# Mutating a minibinder against a Maribacter lipocalin-like protein

A tyrosine lay on one strand of the target, a lipocalin-like protein from Maribacter, with an aspartate and a glutamate nearby on the sheet. A 94-residue minibinder was modelled against this site.

Target sequence: MKISISILLLFFLTCQKDDVFYDTPIDETGIVGEWLLKETYISPGGETDWKDVAEGHMYLFRSDGSFQKTATATTPGQTGDYEINENELILYVNNDTAKDTLGFNANFNDVKTILTLSPTYPNMCIEGCYYRYKKQ

Starting binder sequence: QKYKIKKEPGAKLVKIILEPKPPNLPEKARFYVKYREKEKKYDARVIIPDENGIPKPEQIGDFVDTFEEALELVIEYIDEKYGPDYKIKLKPLQ

A model of the two together, with the target as the first chain:
């Protein structure tokens, strides 16, 4: 007996603004590769400046949906899985007893060489914070 | 019964899309089969938002040897929790 599988992209909106049922293939998002933290913008309340990061961590995003974050002198590394959909990056971080879900607004420049992340959940920066990465 | 694949897909990450969507399925529920390179096995994965809307991944069963076995885990999960009245479509995400 044969069972046929049809792959069909469903462009189906329900009644909500994020209801496009269609996902961009990971290879077409521009996120796959290595991304080095180069600058931060963390406002204390008002305008400030982008600050250079001398020894920033790196993200590696793989085409299979896995990621790594390198350790720094002050922070441990991470591994896990991710999802990306237009302006949203979700990390499912492995740990010993549970998985943490981290959400970010994600913005690329036009040529996909700069990625700017801003945390959304579980903790959002009240005053605004932005982390700027450069593709390696 | 829903289908049987004669050959494994080559993709390392495949999204499983339900058509039609079961009526009691949470809106942003997502289903994947992922090939784990280190283990050389397939991982069936469900992502269901919690009460605060935060996506929570769940591994359903052990890693298995074939794509078809992992897909059957996903189908069994959906049938048990949401009922069997749907077809599936597979979308490689690489």

That tyrosine was the target's Tyr92, and its acidic neighbours were Asp81 and Glu83. A script chose mutations in the binder, and each candidate was compared with the reference, the best design up to that point. Every structure and every gain, loss or tie described here was computed, not measured.

## Arg30 to Lys and Gln59 to Leu

The binder's Arg30 formed a salt bridge with target Glu83 and a hydrogen bond to target Tyr92, while Gln59 had no lasting contact. With Lys and Leu swapped in, the binder ended up far weaker in the prediction. No reliable complex emerged. Lysine may have been unable to span both partners as arginine's broad tip did, but the two mutations were not separated.

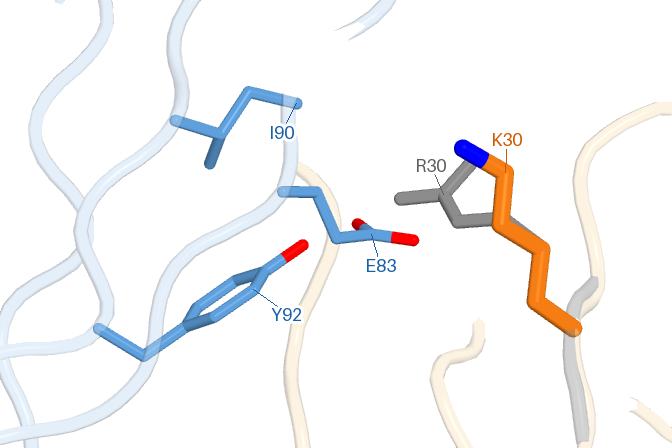
Arg30 to Lys near target Glu83, Ile90 and Tyr92, with the old side chain gray, the new one orange and target residues blue. In every panel, a dashed line is a polar contact in that particular model; the discussion ignores those that don't recur across predictions.

## Leu13 to Tyr and Lys34 to Asn

Binder Leu13 and Lys34 both rested against target Asp64, and Lys34 also bonded to the target's Gly65 backbone and paired with its Asp81. In the Tyr13/Asn34 candidate, the predicted interaction was greatly weakened. The binder could not be placed with confidence. Asparagine offered no charge for Asp81, although the bulkier tyrosine could also have been responsible.

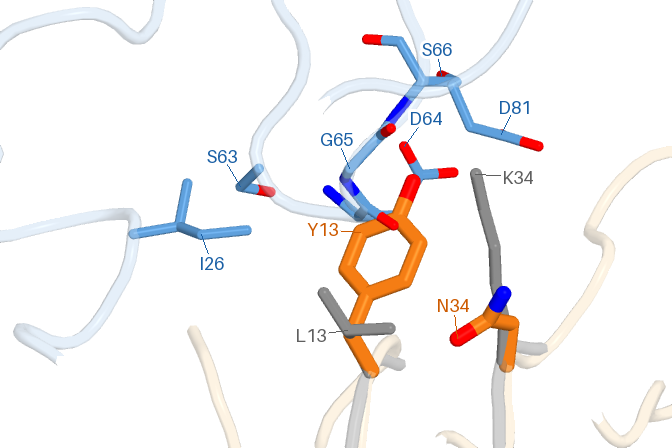
Leu13 to Tyr and Lys34 to Asn near target Asp64, Gly65 and Asp81.

## Tyr32 to Lys

Binder Tyr32 lay against target Glu83 and hydrogen-bonded to it. Against the reference, the Lys32 candidate won on predicted affinity. The binder shifted, and the lysine formed a salt bridge with Glu83. A positive charge probably suited this acidic surface better than a neutral hydroxyl. This candidate became the reference.

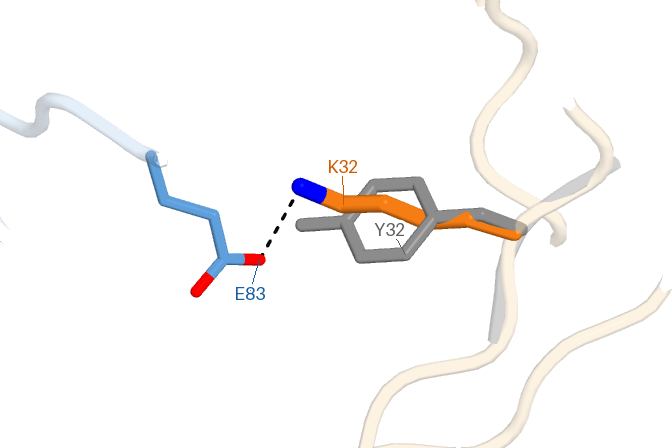
Tyr32 to Lys beside target Glu83.

## Lys12 to Leu and Gln94 to Glu

Binder Lys12 touched target Asp64, and the terminal Gln94 touched target Ser63. Swapping in Leu and Glu gave a much weaker predicted binder. Neither new residue held a contact, and as the binder moved, its Arg30, Lys32 and Lys34 lost packing against the target. Both mutations made the binder more negative near Asp64, a plausible cause.

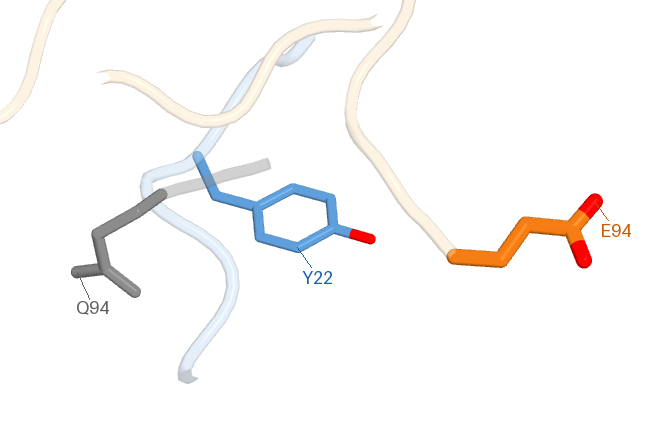
Gln94 to Glu, shown with target Tyr22.

## Arg36 to Lys and Ile54 to Leu

Binder Arg36 paired with target Asp81, and Ile54 sat against target Thr101, Tyr121 and Pro122. In the Lys36/Leu54 candidate, the modelled interaction was sharply weakened. No dependable binding arrangement was found. Although both mutations were conservative, lysine's shorter reach or leucine's different branching might have spoiled a close fit.

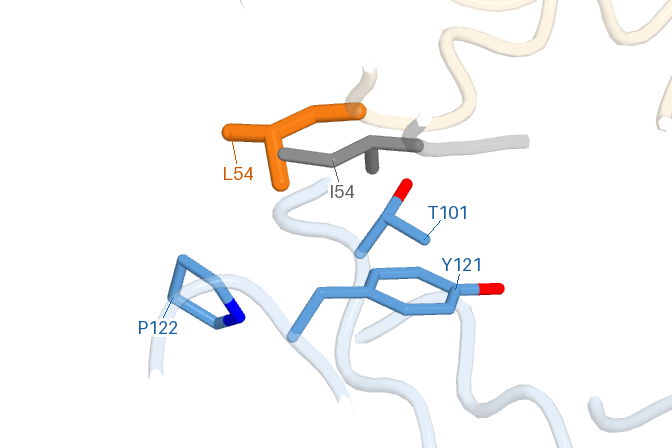
Ile54 to Leu beside target Thr101, Tyr121 and Pro122.

## Leu13 to Tyr

In the reference, binder Leu13 only grazed target Ile26, Asp64 and Gly65. The Tyr13 candidate lost heavily on predicted affinity. The ring settled against Gly65, but the binder moved, losing Lys34's contact with target Asp64 and Leu93's backbone bond to target Ile26. The position seemed too cramped for tyrosine, which might also explain the earlier Tyr13/Asn34 result.

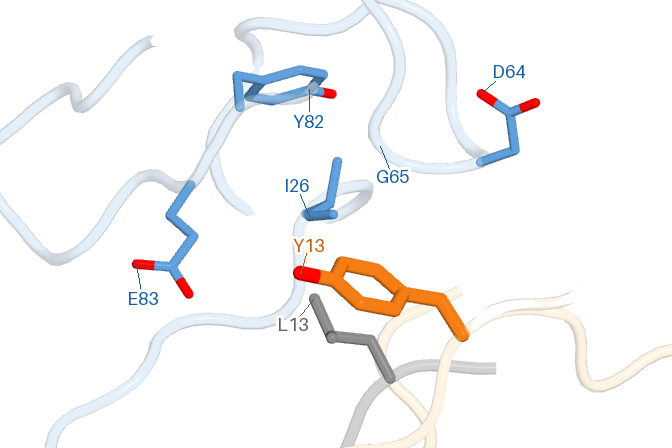
Leu13 to Tyr near target Ile26, Asp64 and Gly65.

## Lys4 to Glu

Binder Lys4 lay in a loop with no persistent target contact. With Glu swapped in, the binder ended up stronger in the prediction. Glu4 made no steady contact either, but the complex rearranged. Binder Lys15 and Lys28 gained contacts with target Phe21, and Arg30 with target Tyr22, while Lys12 and Lys32 lost some packing. The contacts did not reveal how the mutation caused this. It was carried into the new reference.

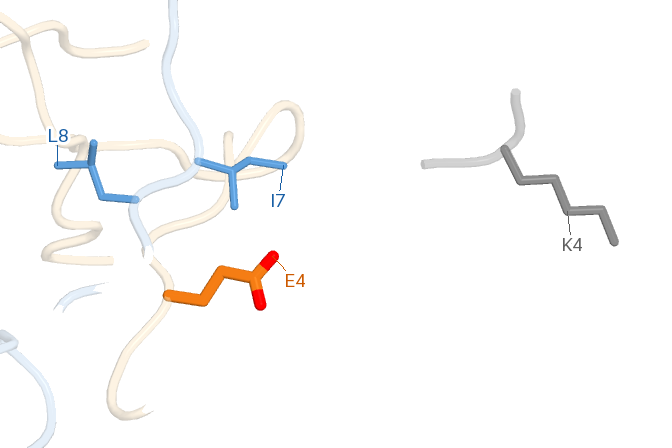
Lys4 to Glu, shown with target Ile7 and Leu8.

## Ile47 to Val

Binder Ile47 leaned on the target's Tyr92. In the Val47 candidate, the predicted interaction was weakened. Valine, one carbon smaller, merely brushed target Tyr92 and Glu83, suggesting that the extra carbon had helped fill the space beside the ring.

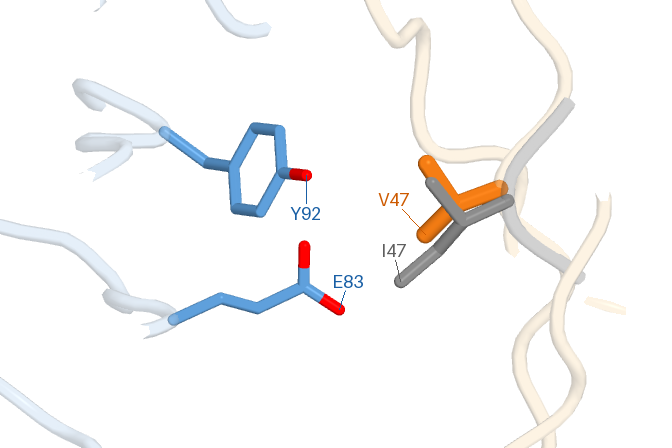
Ile47 to Val beside target Glu83 and Tyr92.

## Ile5 to Val and Leu71 to Phe

Neither the binder's loop residue Ile5 nor its helix residue Leu71 regularly touched the target. Against the reference, the Val5/Phe71 candidate lost by a wide margin on predicted affinity. The new residues also stayed off the interface, yet the binder moved and gave up its recently gained contacts with target Phe21 and Tyr22. Altered packing within the binder was a possible cause.

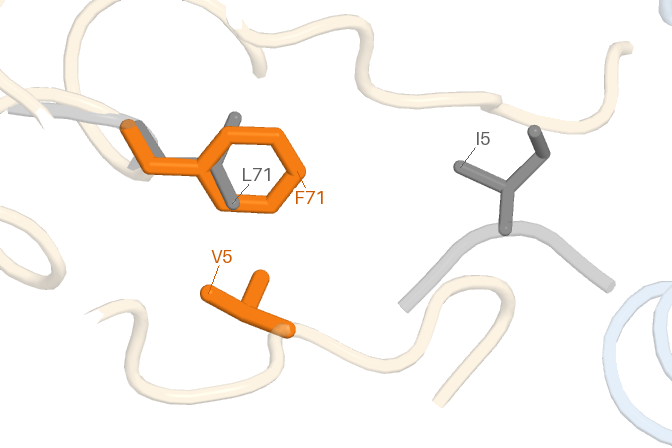
Ile5 to Val and Leu71 to Phe, with no target residue near enough to draw.

## Lys34 to Glu

Binder Lys34 lay against target Asp64 and formed a salt bridge with target Asp81. Swapping in Glu left a far weaker predicted binder. No convincing complex was obtained. The mutation removed a salt bridge and would have put a negative charge between two aspartates. Like the earlier Asn34 candidate, it suggested a need for positive charge here.

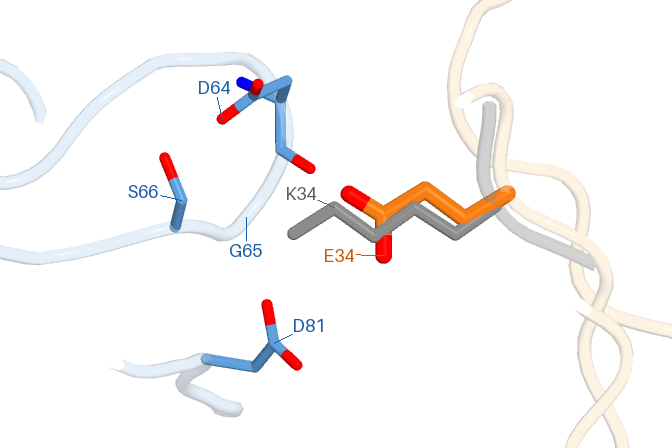
Lys34 to Glu near target Asp64, Gly65, Ser66 and Asp81.

## Tyr3 to Lys

Binder Tyr3, in a loop, had no stable contact with the target. In the Lys3 candidate, the predicted interaction was essentially preserved. Lysine found no partner either, so added positive charge apparently did little this far from the site. The reference kept Tyr3.

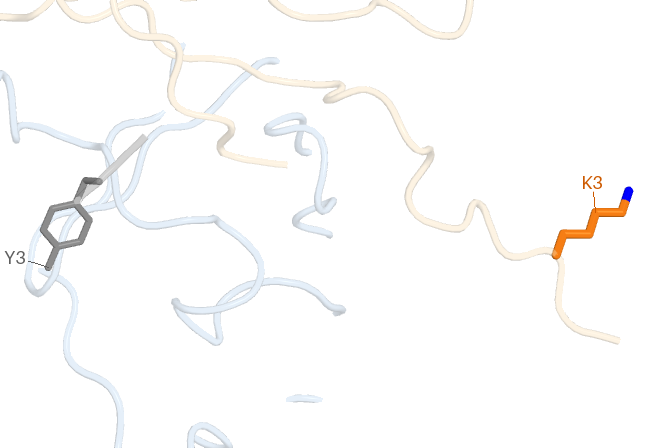
Tyr3 to Lys, with no target residue near enough to draw.

## Arg30 to Tyr

Binder Arg30 now touched target Tyr22, besides pairing with target Glu83 and bonding to target Tyr92. Against the reference, the Tyr30 candidate lost badly on predicted affinity. Its placement on the target was uncertain. Since the Lys30 candidate had also suffered despite keeping the charge, arginine's reach and hydrogen-bonding geometry may have mattered too.

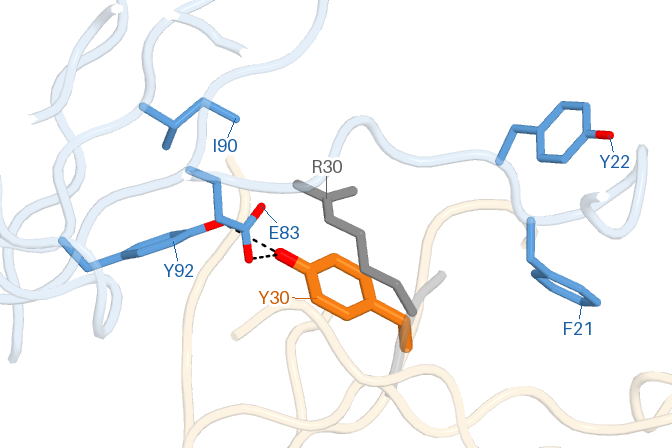
Arg30 to Tyr among target Phe21, Tyr22, Glu83 and Tyr92.

## Arg30 to Tyr and Gln94 to Leu

Binder Arg30 linked target Glu83 and Tyr92, while Gln94 touched target Ser63 and Asp64. With Tyr and Leu swapped in, the binder ended up much weaker in the prediction. It docked differently, with Tyr30 hydrogen-bonded to Glu83 and Tyr92, and Leu94 against target Asp64 and Gly65. These contacts evidently did not compensate for the loss of arginine.

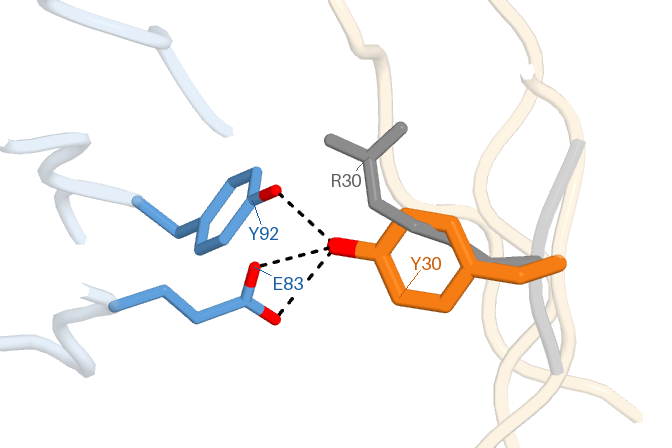
Arg30 to Tyr beside target Glu83 and Tyr92.

## Glu27 to Lys and Lys38 to Glu

The binder's loop residues Glu27 and Lys38 both lacked steady target contacts. In the Lys27/Glu38 candidate, the predicted interaction was strengthened. Lys27 reached target Asp19, while Glu38 remained free. As the binder shifted, its Lys28 left target Phe21 for Asp18 and Val20 and made a backbone hydrogen bond with Asp19, though Arg30 lost some packing. Reversing the charge near these aspartates probably helped, but neither mutation was tested alone. Both entered the reference.

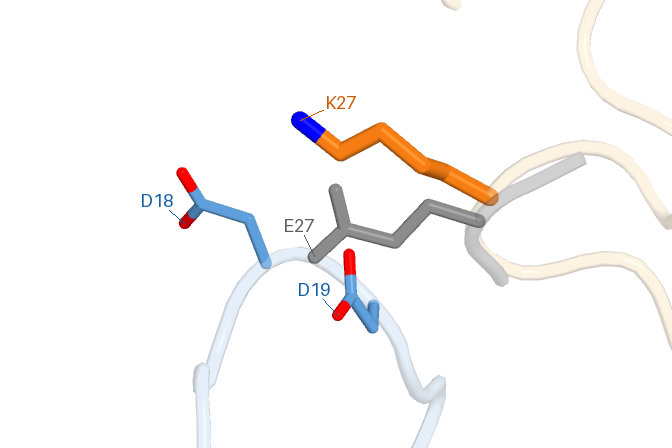
Glu27 to Lys beside target Asp18 and Asp19.

## Pro55 to Val

Binder Pro55 nestled among target Ile90, Tyr92 and Tyr121, and its backbone hydrogen-bonded to target Thr101. Against the reference, the Val55 candidate lost greatly on predicted affinity. No trustworthy complex was found. Valine was also nonpolar, so proline's compact ring and constrained backbone were probably what suited this patch.

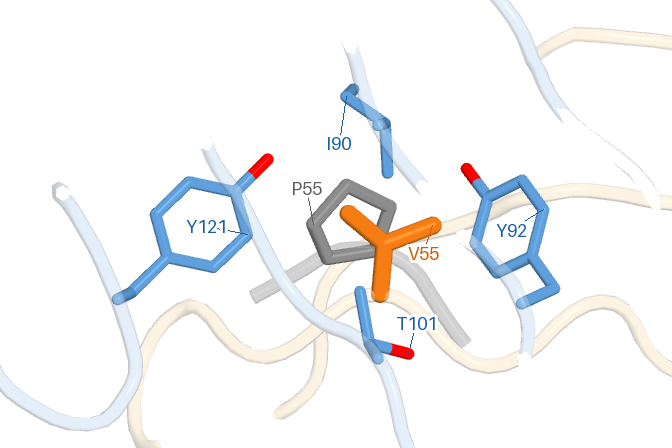
Pro55 to Val among target Ile90, Tyr92, Thr101 and Tyr121.

## Arg36 to Lys and Arg45 to Gln

Both binder arginines formed salt bridges with target Asp81, while lying near the like charge of target Lys99. Swapping in Lys and Gln gave a weaker predicted binder. Lys36 held no contact, and Gln45 scarcely reached Asp81. Packing increased around target Glu83 and Tyr92, but binder Lys28 released target Asp18 and Asp19. The lost salt bridges seemed to outweigh any relief from repulsion.

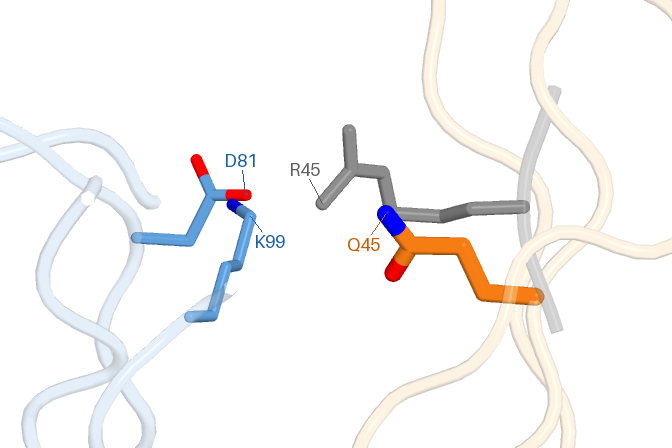
Arg45 to Gln near target Asp81 and Lys99.

## Pro57 to Arg

Binder Pro57 rested against target Tyr92 and Lys99. In the Arg57 candidate, the modelled interaction was weakened. Arginine still touched Tyr92 and added a salt bridge to target Asp81, but the binder shifted, and its Lys27 and Lys28 lost their hold on target Asp18 and Asp19. Asp81 already had several partners, so another may not have repaid the displacement.

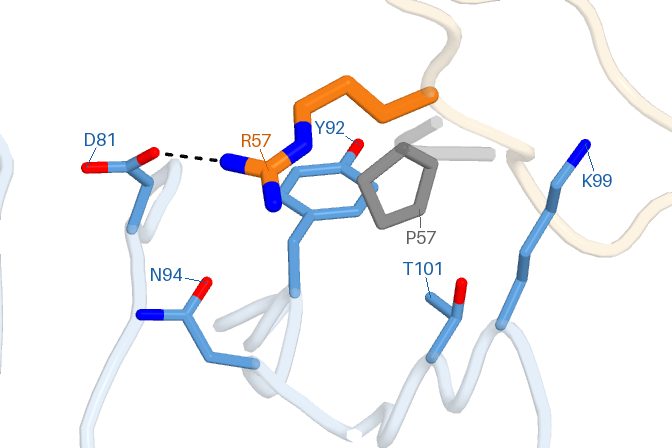
Pro57 to Arg near target Asp81, Tyr92 and Lys99.

## Lys12 to His and Lys21 to His

Binder Lys12 touched target Asp64, and Lys21 hydrogen-bonded to the backbone of target Asp19. Against the reference, the double histidine candidate lost on predicted affinity. Neither histidine kept a contact, and binder Lys27 and Lys28 again slipped off target Asp18 and Asp19. Shorter and mostly neutral, histidine was probably a poor substitute at one or both positions.

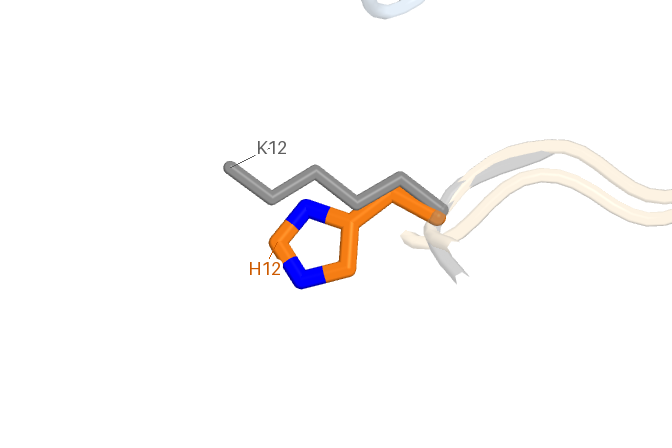
Lys12 to His, with no target residue near enough to draw.

## Lys12 to Arg and Lys15 to Glu

Binder Lys12 contacted target Asp64, while Lys15 paired with target Asp23 and bonded to the backbone of target Phe21. With Arg and Glu swapped in, the binder ended up far weaker in the prediction. It adopted another orientation, in which Arg12 still touched Asp64 but Glu15 had no partner. Repulsion between Glu15 and Asp23 was the likelier cause, though it was not isolated.

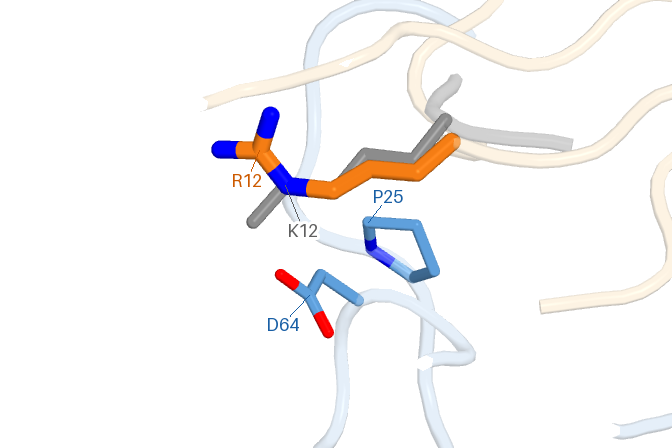
Lys12 to Arg near target Pro25 and Asp64.

## What the predictions favored

The best design carried Lys4 to Glu, Glu27 to Lys, Tyr32 to Lys and Lys38 to Glu. Its interface was confidently modelled, and it was predicted to bind far better than the starting design.

Final binder sequence: QKYEIKKEPGAKLVKIILEPKPPNLPKKARFKVKYREEEKKYDARVIIPDENGIPKPEQIGDFVDTFEEALELVIEYIDEKYGPDYKIKLKPLQ

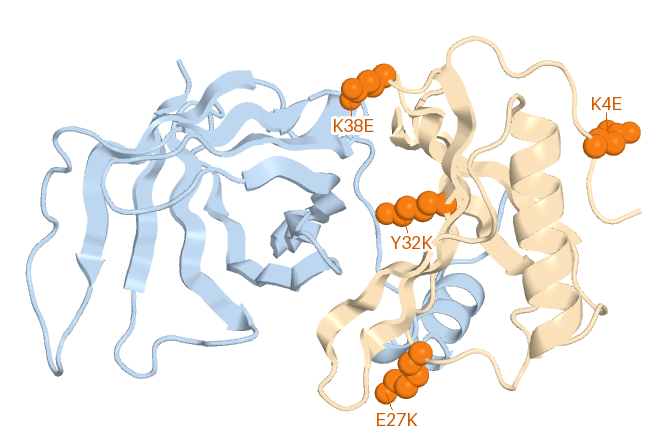
The whole final complex, with the target pale blue, the binder pale orange and side chains that differ from the start as orange spheres.

The predictions favored long, positive side chains facing the target's acidic residues. Binder Arg30 and Lys32 served target Glu83, while Lys34, Arg36 and Arg45 surrounded target Asp81. Binder Lys15 and Lys32 met target Asp23, and Lys12 and Lys34 touched target Asp64. Binder Lys21, Lys27 and Lys28 held the segment around target Asp19, and the backbone of Leu93 bonded to target Ile26.

Around target Ile90, Tyr92 and Tyr121, the predictions favored closely fitted nonpolar residues: binder Ile54, Pro55 and Pro57, with isoleucine preferred to valine at position 47.

They disfavored acidic residues facing the target's aspartates, tyrosine at binder positions 13 and 30, and replacement of either interface proline. An added contact was no guarantee of improvement when the binder moved and gave up others.